# Side-chain substitutions in a minibinder against a bacterial DUF4911 protein

The starting design was a 92-residue minibinder that laid two helices and their connecting loop against a bacterial DUF4911 domain-containing protein.

Target sequence: MVTYELVIDEPDIWFVQSVLDTADHICMVDKTTMAGPKGHMKVMLSEEAEEDFVYLVKKLWQSSSFTYGRI

Starting binder sequence: NEEEGETEEEKEERKKLIHKTRNQLRALKVLVELLKEEKEGKRFKGISERIKPHLKDHKRIFKAFKAKAKSKKAKELVKQIEKEVEKAEALL

In silico complex, binder last:
């Protein structure tokens, strides 16, 4: 089990959430906690899915400037 | 171009709807890219089966927006969404 945290500007949270929810065979969004203008989204995935997840995140980066990291 | 006689509540609701719809378009564009990757045999095997029910929900919500789309900006957004839905359906 691998956990990532994405830090996303509020206007982009729905966009990111929508894509990740569709890819529920790769990852699972656990929760998003708001800290001012930023949402802290926790995403859980298997180690086998990590490569596909990072590739997916890079696709999302083409239209949003969130940060992400393994926690 | 905006609705005449519009209350502050209606204006705020319209702004929220447009923002939500723009985000739906952004998500749809990413989903089309994922479908292309799957069709090419590169990544995301099985993503097409996951996308089908989401596309159905997306189309339902889009119908509601299309019925309310009066401004030039809103109508252009409708055209872009219709184009992306068509692309997605062609890849399914």

All structures and outcomes were computed, so every statement about binding is a prediction rather than a measurement.

On the binder's first helix, Asn23, Gln24 and Arg26 gathered around target Trp14 and Phe15, while Val30 and Leu34 met a hydrophobic surface including target Val19, Leu56 and Leu60. The loop placed Arg43 and Phe44 against target Tyr55, and the second helix covered target Thr22 to His25. Each mutant was made from, and compared with, the running best, initially the starting design. All substitutions were in the binder.

## Glu37Arg and Ile47Arg

Glu37Arg with Ile47Arg was predicted to bind far more weakly, and no reliable pose emerged. Glu37 had formed a salt bridge with target Lys59, and Ile47 had rested on target Thr22, Ala23 and His25. Arginine plausibly brought repulsion to the first site and unwanted charge to the second.

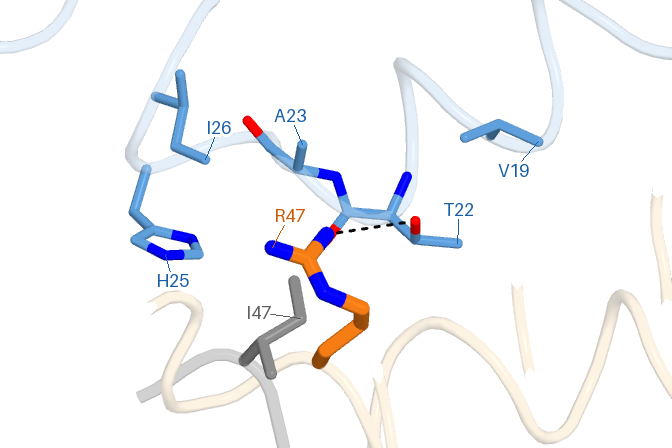
Ile47Arg near target Thr22, Ala23 and His25, with the old side chain gray, the new one orange and target residues blue. In every panel, a dashed line is a polar contact in that particular model; some don't hold up in repeat predictions, and the text doesn't count them.

## Arg26Met and Arg43Asn

The mutant carrying Arg26Met and Arg43Asn ranked lower and could not be placed with confidence. Arg26 had paired with target Asp12, and Arg43 with target Glu51 and Asp52. Neutral side chains cannot form these salt bridges, although either loss might have been responsible.

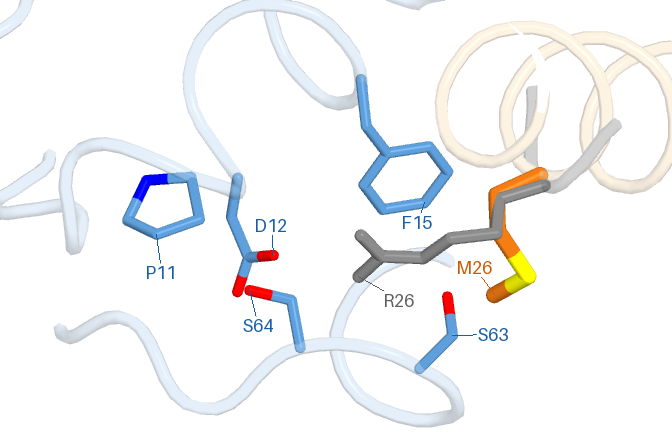
Arg26Met near target Asp12, Phe15 and Ser63, with the mutant laid onto the earlier design's pose.

## Arg26Lys and Arg43Tyr

Together, Arg26Lys and Arg43Tyr were predicted to be severely damaging, leaving the pose uncertain. Lysine preserved the charge near target Asp12, albeit with shorter reach, whereas tyrosine offered none to target Glu51 and Asp52. Suspicion therefore fell on position 43.

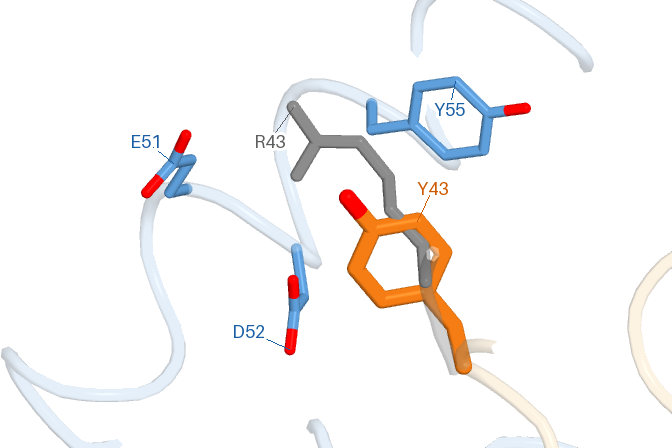
Arg43Tyr beside target Glu51, Asp52 and Tyr55.

## Lys20Ser and Arg43Asp

Lys20Ser plus Arg43Asp was expected to be a weaker binder, again without a dependable pose. Lys20 had made no consistent contact, so the likelier cause was placing aspartate where arginine had faced acidic target Glu51 and Asp52.

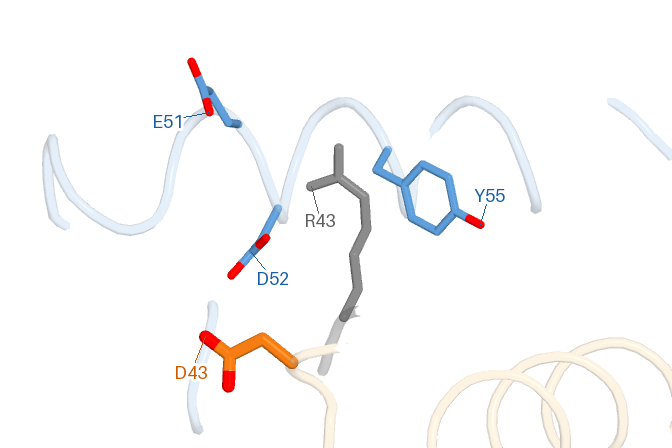
Arg43Asp beside target Glu51, Asp52 and Tyr55.

## Asn23Asp and Glu33Lys

With Asn23Asp and Glu33Lys, the design ranked far lower and its placement was unresolved. Asn23 had hydrogen-bonded to the backbone of target Pro11, a bond for which aspartate has no side-chain donor. Lysine at 33 may also have been repelled by target Lys59, which Glu33 had grazed.

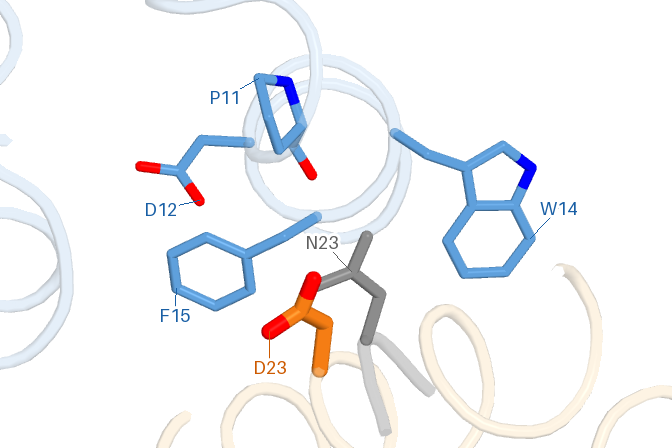
Asn23Asp near target Pro11, Trp14 and Phe15, with the mutant laid onto the earlier design's pose.

## His19Asn and Arg26Met

His19Asn with Arg26Met was predicted to bind more tightly and became the running best. Where histidine had only brushed target Pro11, Asn19 packed against it and hydrogen-bonded to its backbone. Met26 gave up arginine's salt bridge and hydrogen bond but lay against target Phe15 and Ser63. Binder Asn23 also gained a bond to the target Phe15 backbone, and binder Arg50 one to target His25.

Neither substitution could be credited alone, but this result suggested that Arg43Asn had been the liability in the earlier Arg26Met mutant.

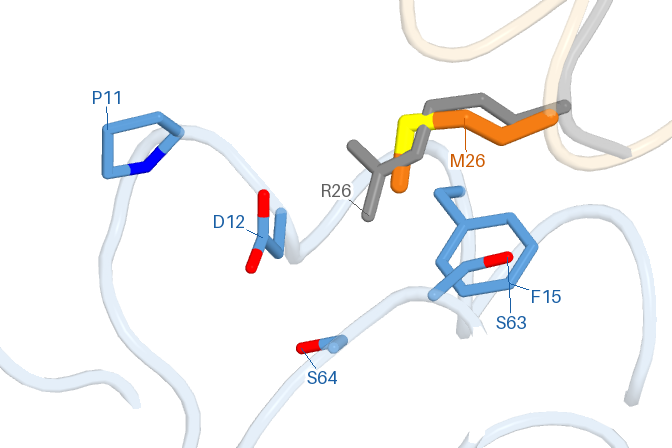
Arg26Met beside target Asp12, Phe15 and Ser63.

## Met26Phe and Phe44Gln

The combination of Met26Phe and Phe44Gln ranked much lower and yielded no trustworthy pose. Phe44 had nestled among target Ile26, Asp52, Tyr55 and Leu56, a largely hydrophobic pocket poorly suited to glutamine. A rigid ring at 26 may also have fitted target Phe15 less readily than flexible methionine.

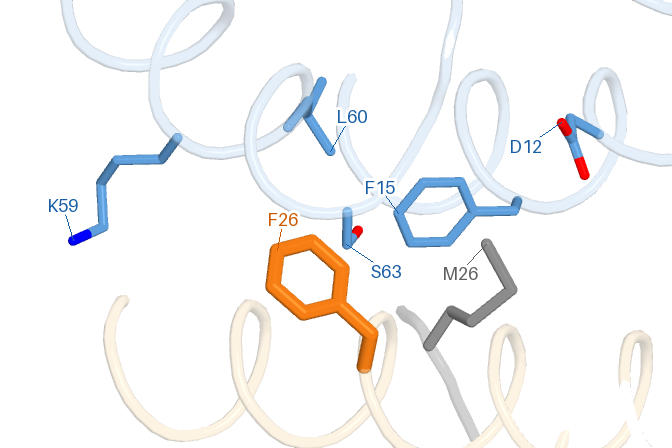
Met26Phe near target Phe15, Leu60 and Ser63.

## Leu31Met and Ile47Leu

Leu31Met and Ile47Leu gave a mutant predicted to bind far more weakly. Met31 still touched target Thr22, but Leu47 kept only target His25, losing Thr22 and Ala23. Binder Phe44 also parted from target Leu56. Side-chain shape apparently mattered here as well as hydrophobicity.

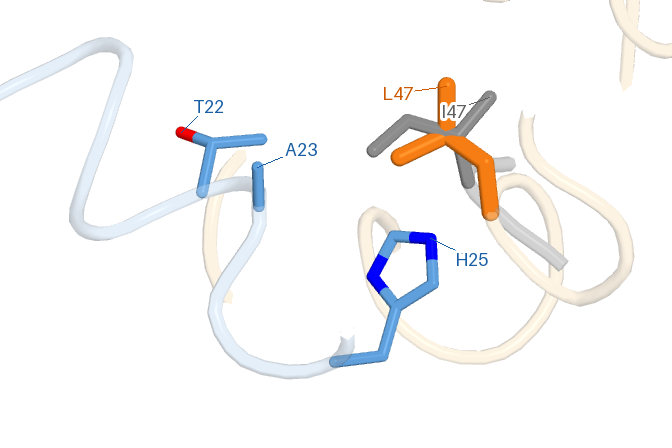
Ile47Leu beside target Thr22, Ala23 and His25.

## Glu33Asp and His54Lys

Glu33Asp with His54Lys was predicted to be advantageous, and both were carried into the running best. The shorter Asp33 lost the salt bridge that Glu33 had by then formed with target Lys59, while binder Glu37 gained packing against that lysine. Lys54 retained histidine's contact with target Thr22 but not Asp21. These contacts did not clearly explain the gain.

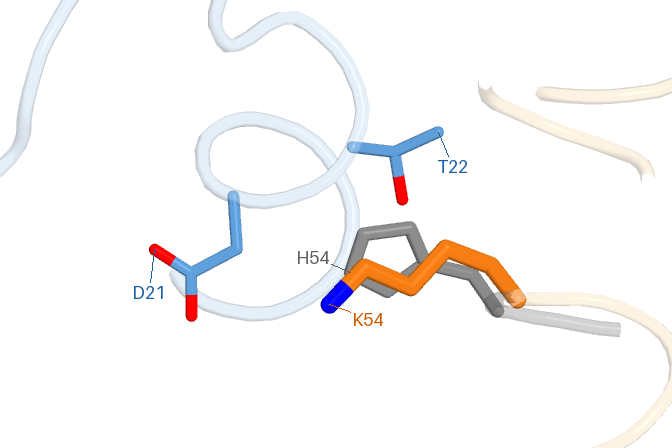
His54Lys beside target Asp21 and Thr22.

## Gly46Ala and Ile61Leu

Combining Gly46Ala with Ile61Leu produced a mutant that ranked lower. Leu61 packed against target Trp14, which isoleucine had only skimmed, but Ala46 lost glycine's faint contact with target His25, and binder Glu37 stopped packing on target Lys59. Alanine may have restricted the loop's backbone.

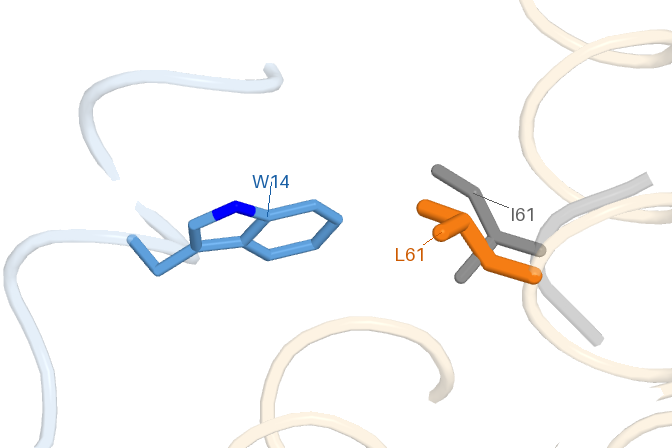
Ile61Leu beside target Trp14.

## Met26Arg and Val85Phe

Met26Arg with Val85Phe was expected to be a weaker binder. Arginine recovered its salt bridge to target Asp12 and its hydrogen bond to target Ser63, yet binder Asn23 and Lys45 lost their bonds to target Phe15 and His25, respectively. Position 85, on the third helix, made no steady contact before or after, so any effect was presumably indirect.

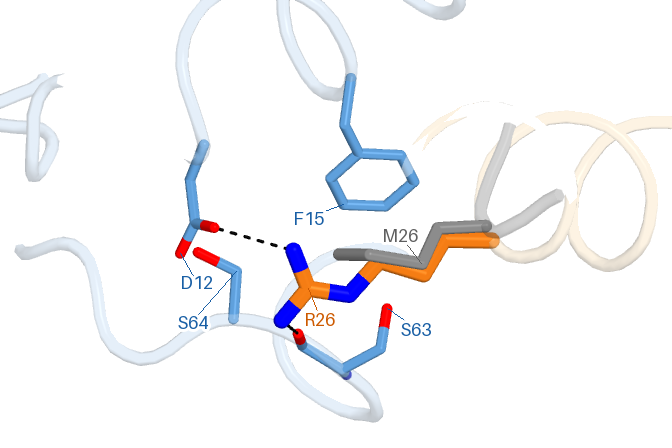
Met26Arg beside target Asp12, Phe15 and Ser63.

## Met26Arg and Arg50His

Paired with Arg50His, Met26Arg ranked far lower. His50 hydrogen-bonded to target Asp24 but lacked arginine's salt bridge there, its packing on Thr22 and its bond to His25. Arg26 again reached target Asp12, while binder Asn19 left target Pro11 and binder Asn23 lost its Phe15 bond. Arginine at 26 may have competed with these asparagine contacts.

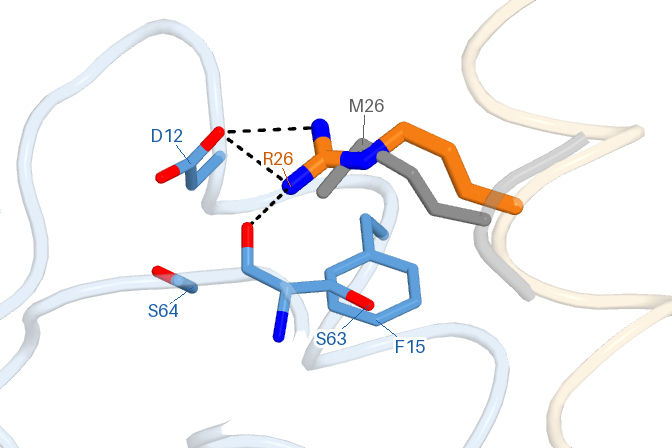
Met26Arg near target Asp12, Phe15 and Ser63.

## Lys45Pro and Ile61Val

Lys45Pro and Ile61Val were predicted to be tolerated, ranking about level with the running best, which was retained. Proline lacks an amide hydrogen, and the backbone bond from position 45 to target His25 disappeared, as did the light touch of position 61 on target Trp14. Both seemed dispensable.

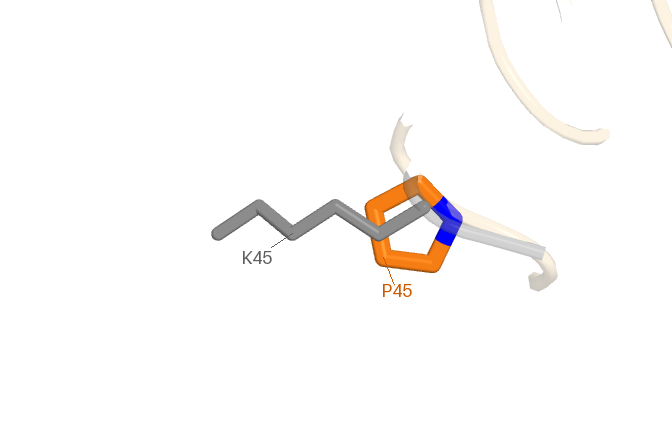
Lys45Pro, with no target residue close enough to be drawn.

## Asn23Leu and Phe44Tyr

The mutant bearing Asn23Leu and Phe44Tyr was predicted to bind much more weakly. Tyr44 kept phenylalanine's packing and added hydrogen bonds to the backbone of target Asp52 and Leu56. Leu23, however, retained only target Trp14, losing the bonds to Pro11 and Phe15, and binder Asn19 also disengaged. Losing this polar anchor was the more probable cause.

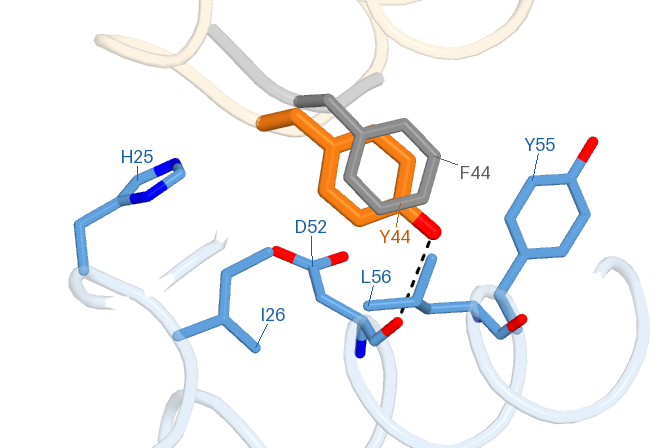
Phe44Tyr among target Ile26, Asp52, Tyr55 and Leu56.

## Arg50Val and Ile61Tyr

Arg50Val with Ile61Tyr was predicted to be highly damaging, and no convincing pose was found. Valine could not reproduce arginine's salt bridge to target Asp24 or hydrogen bond to His25. The bulkier Tyr61 may additionally have crowded target Trp14.

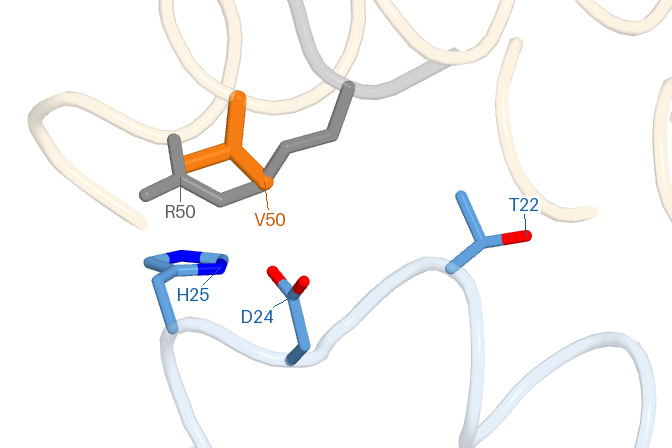
Arg50Val near target Thr22, Asp24 and His25.

## Asn23Gly and Lys54Leu

Asn23Gly plus Lys54Leu ranked far lower, with its position on the target uncertain. Glycine removed the side chain that had bonded to target Pro11 and Phe15, and it tends to destabilize helices. The effect of replacing lysine beside target Thr22 could not be separated out.

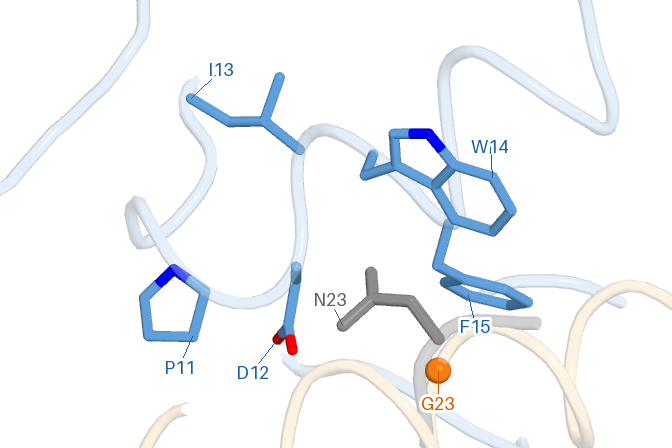
Asn23Gly near target Pro11, Trp14 and Phe15.

## Ala27Phe and Glu37Asn

Introducing Ala27Phe and Glu37Asn gave what was expected to be a weaker binder. Phe27 packed against target Trp14, Ser18 and Val19, where alanine had made little contact, but both binder asparagines near target Pro11 lost interactions. Asn37 surrendered the hydrogen bond to target Tyr55 and the salt bridge to Lys59. Binder Asp33 took over that bridge, apparently without compensating.

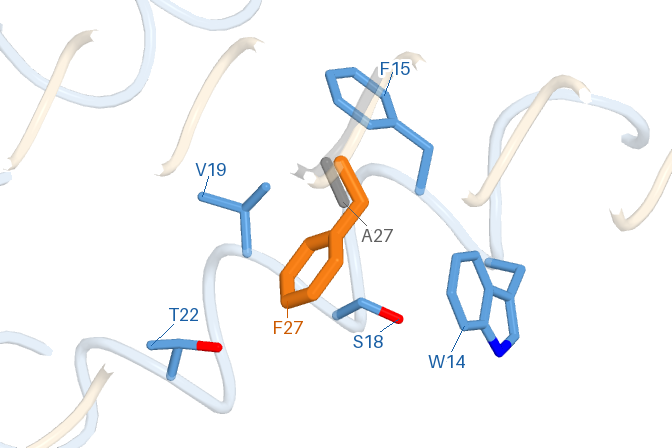
Ala27Phe beside target Trp14, Ser18 and Val19.

## Asp57Lys and Phe62Leu

Asp57Lys with Phe62Leu was predicted to bind more tightly and became the running best. Neither second-helix position touched the target steadily before or after, so direct contacts offered no explanation. Altered helix packing, or a better charge match to the acidic target, was possible.

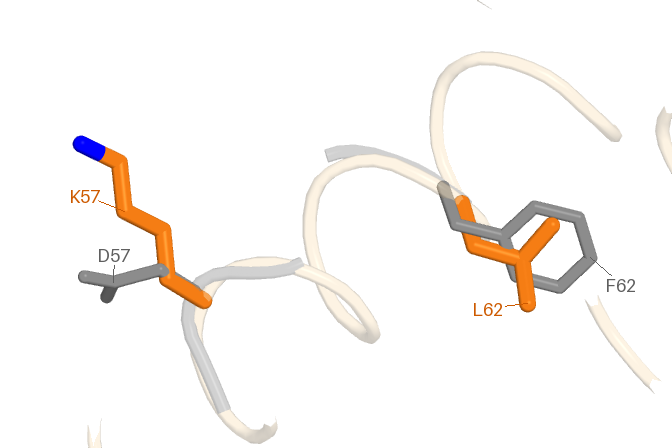
Asp57Lys and Phe62Leu, with no target residue close enough to be drawn.

## Asn19Ile and Arg50Ser

Asn19Ile combined with Arg50Ser ranked lower. Isoleucine lost the hydrogen bond to target Pro11 and hardly reached it. Ser50 still touched target Thr22 and hydrogen-bonded to Asp24, but the salt bridge and His25 contacts were gone. Polar anchoring thus seemed to suffer on both helices.

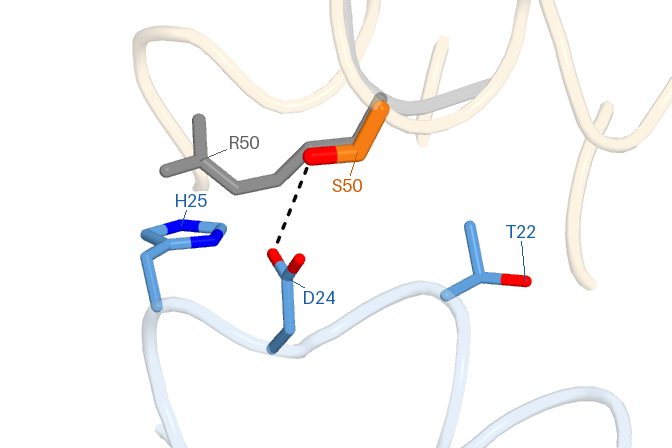
Arg50Ser beside target Thr22, Asp24 and His25.

## The final design and the target's preferences

The best design carried His19Asn, Arg26Met, Glu33Asp, His54Lys, Asp57Lys and Phe62Leu. It ranked far higher than the start and had a confidently predicted interface, in which binder Arg22 supplied a salt bridge to target Asp12.

Final binder sequence: NEEEGETEEEKEERKKLINKTRNQLMALKVLVDLLKEEKEGKRFKGISERIKPKLKKHKRILKAFKAKAKSKKAKELVKQIEKEVEKAEALL

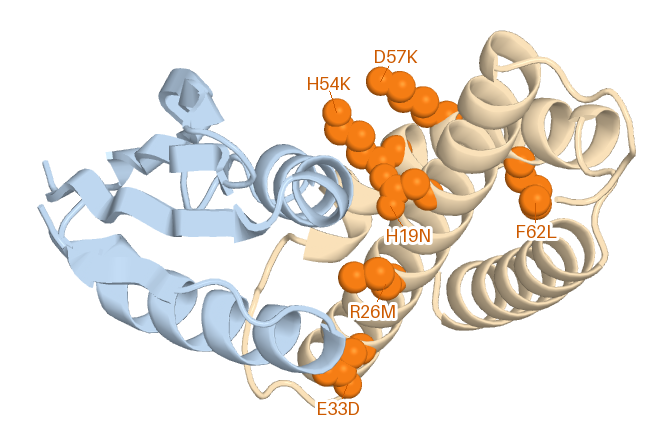
The final complex, with the target pale blue, the binder pale orange and side chains that differ from the start as orange spheres.

Because substitutions came in pairs, preferences at single positions remained inferences. The predictions favored asparagines at binder positions 19 and 23 to bond with the target backbone around Pro11 and Phe15, with flexible methionine at 26 alongside. Hydrophobic Val30, Leu31, Leu34, Phe44 and Ile47 covered the middle of the site. Around them, the favored charges complemented the target: Glu37 for target Lys59, Arg43 for target Glu51 and Asp52, and Arg50 for target Asp24.

The predictions argued against replacing Asn23, Arg43 or Arg50, removing the acid at 37, or disturbing the hydrophobic fit at 44 and 47. Added bulk or hydrogen bonds did not pay when these anchors were lost alongside them.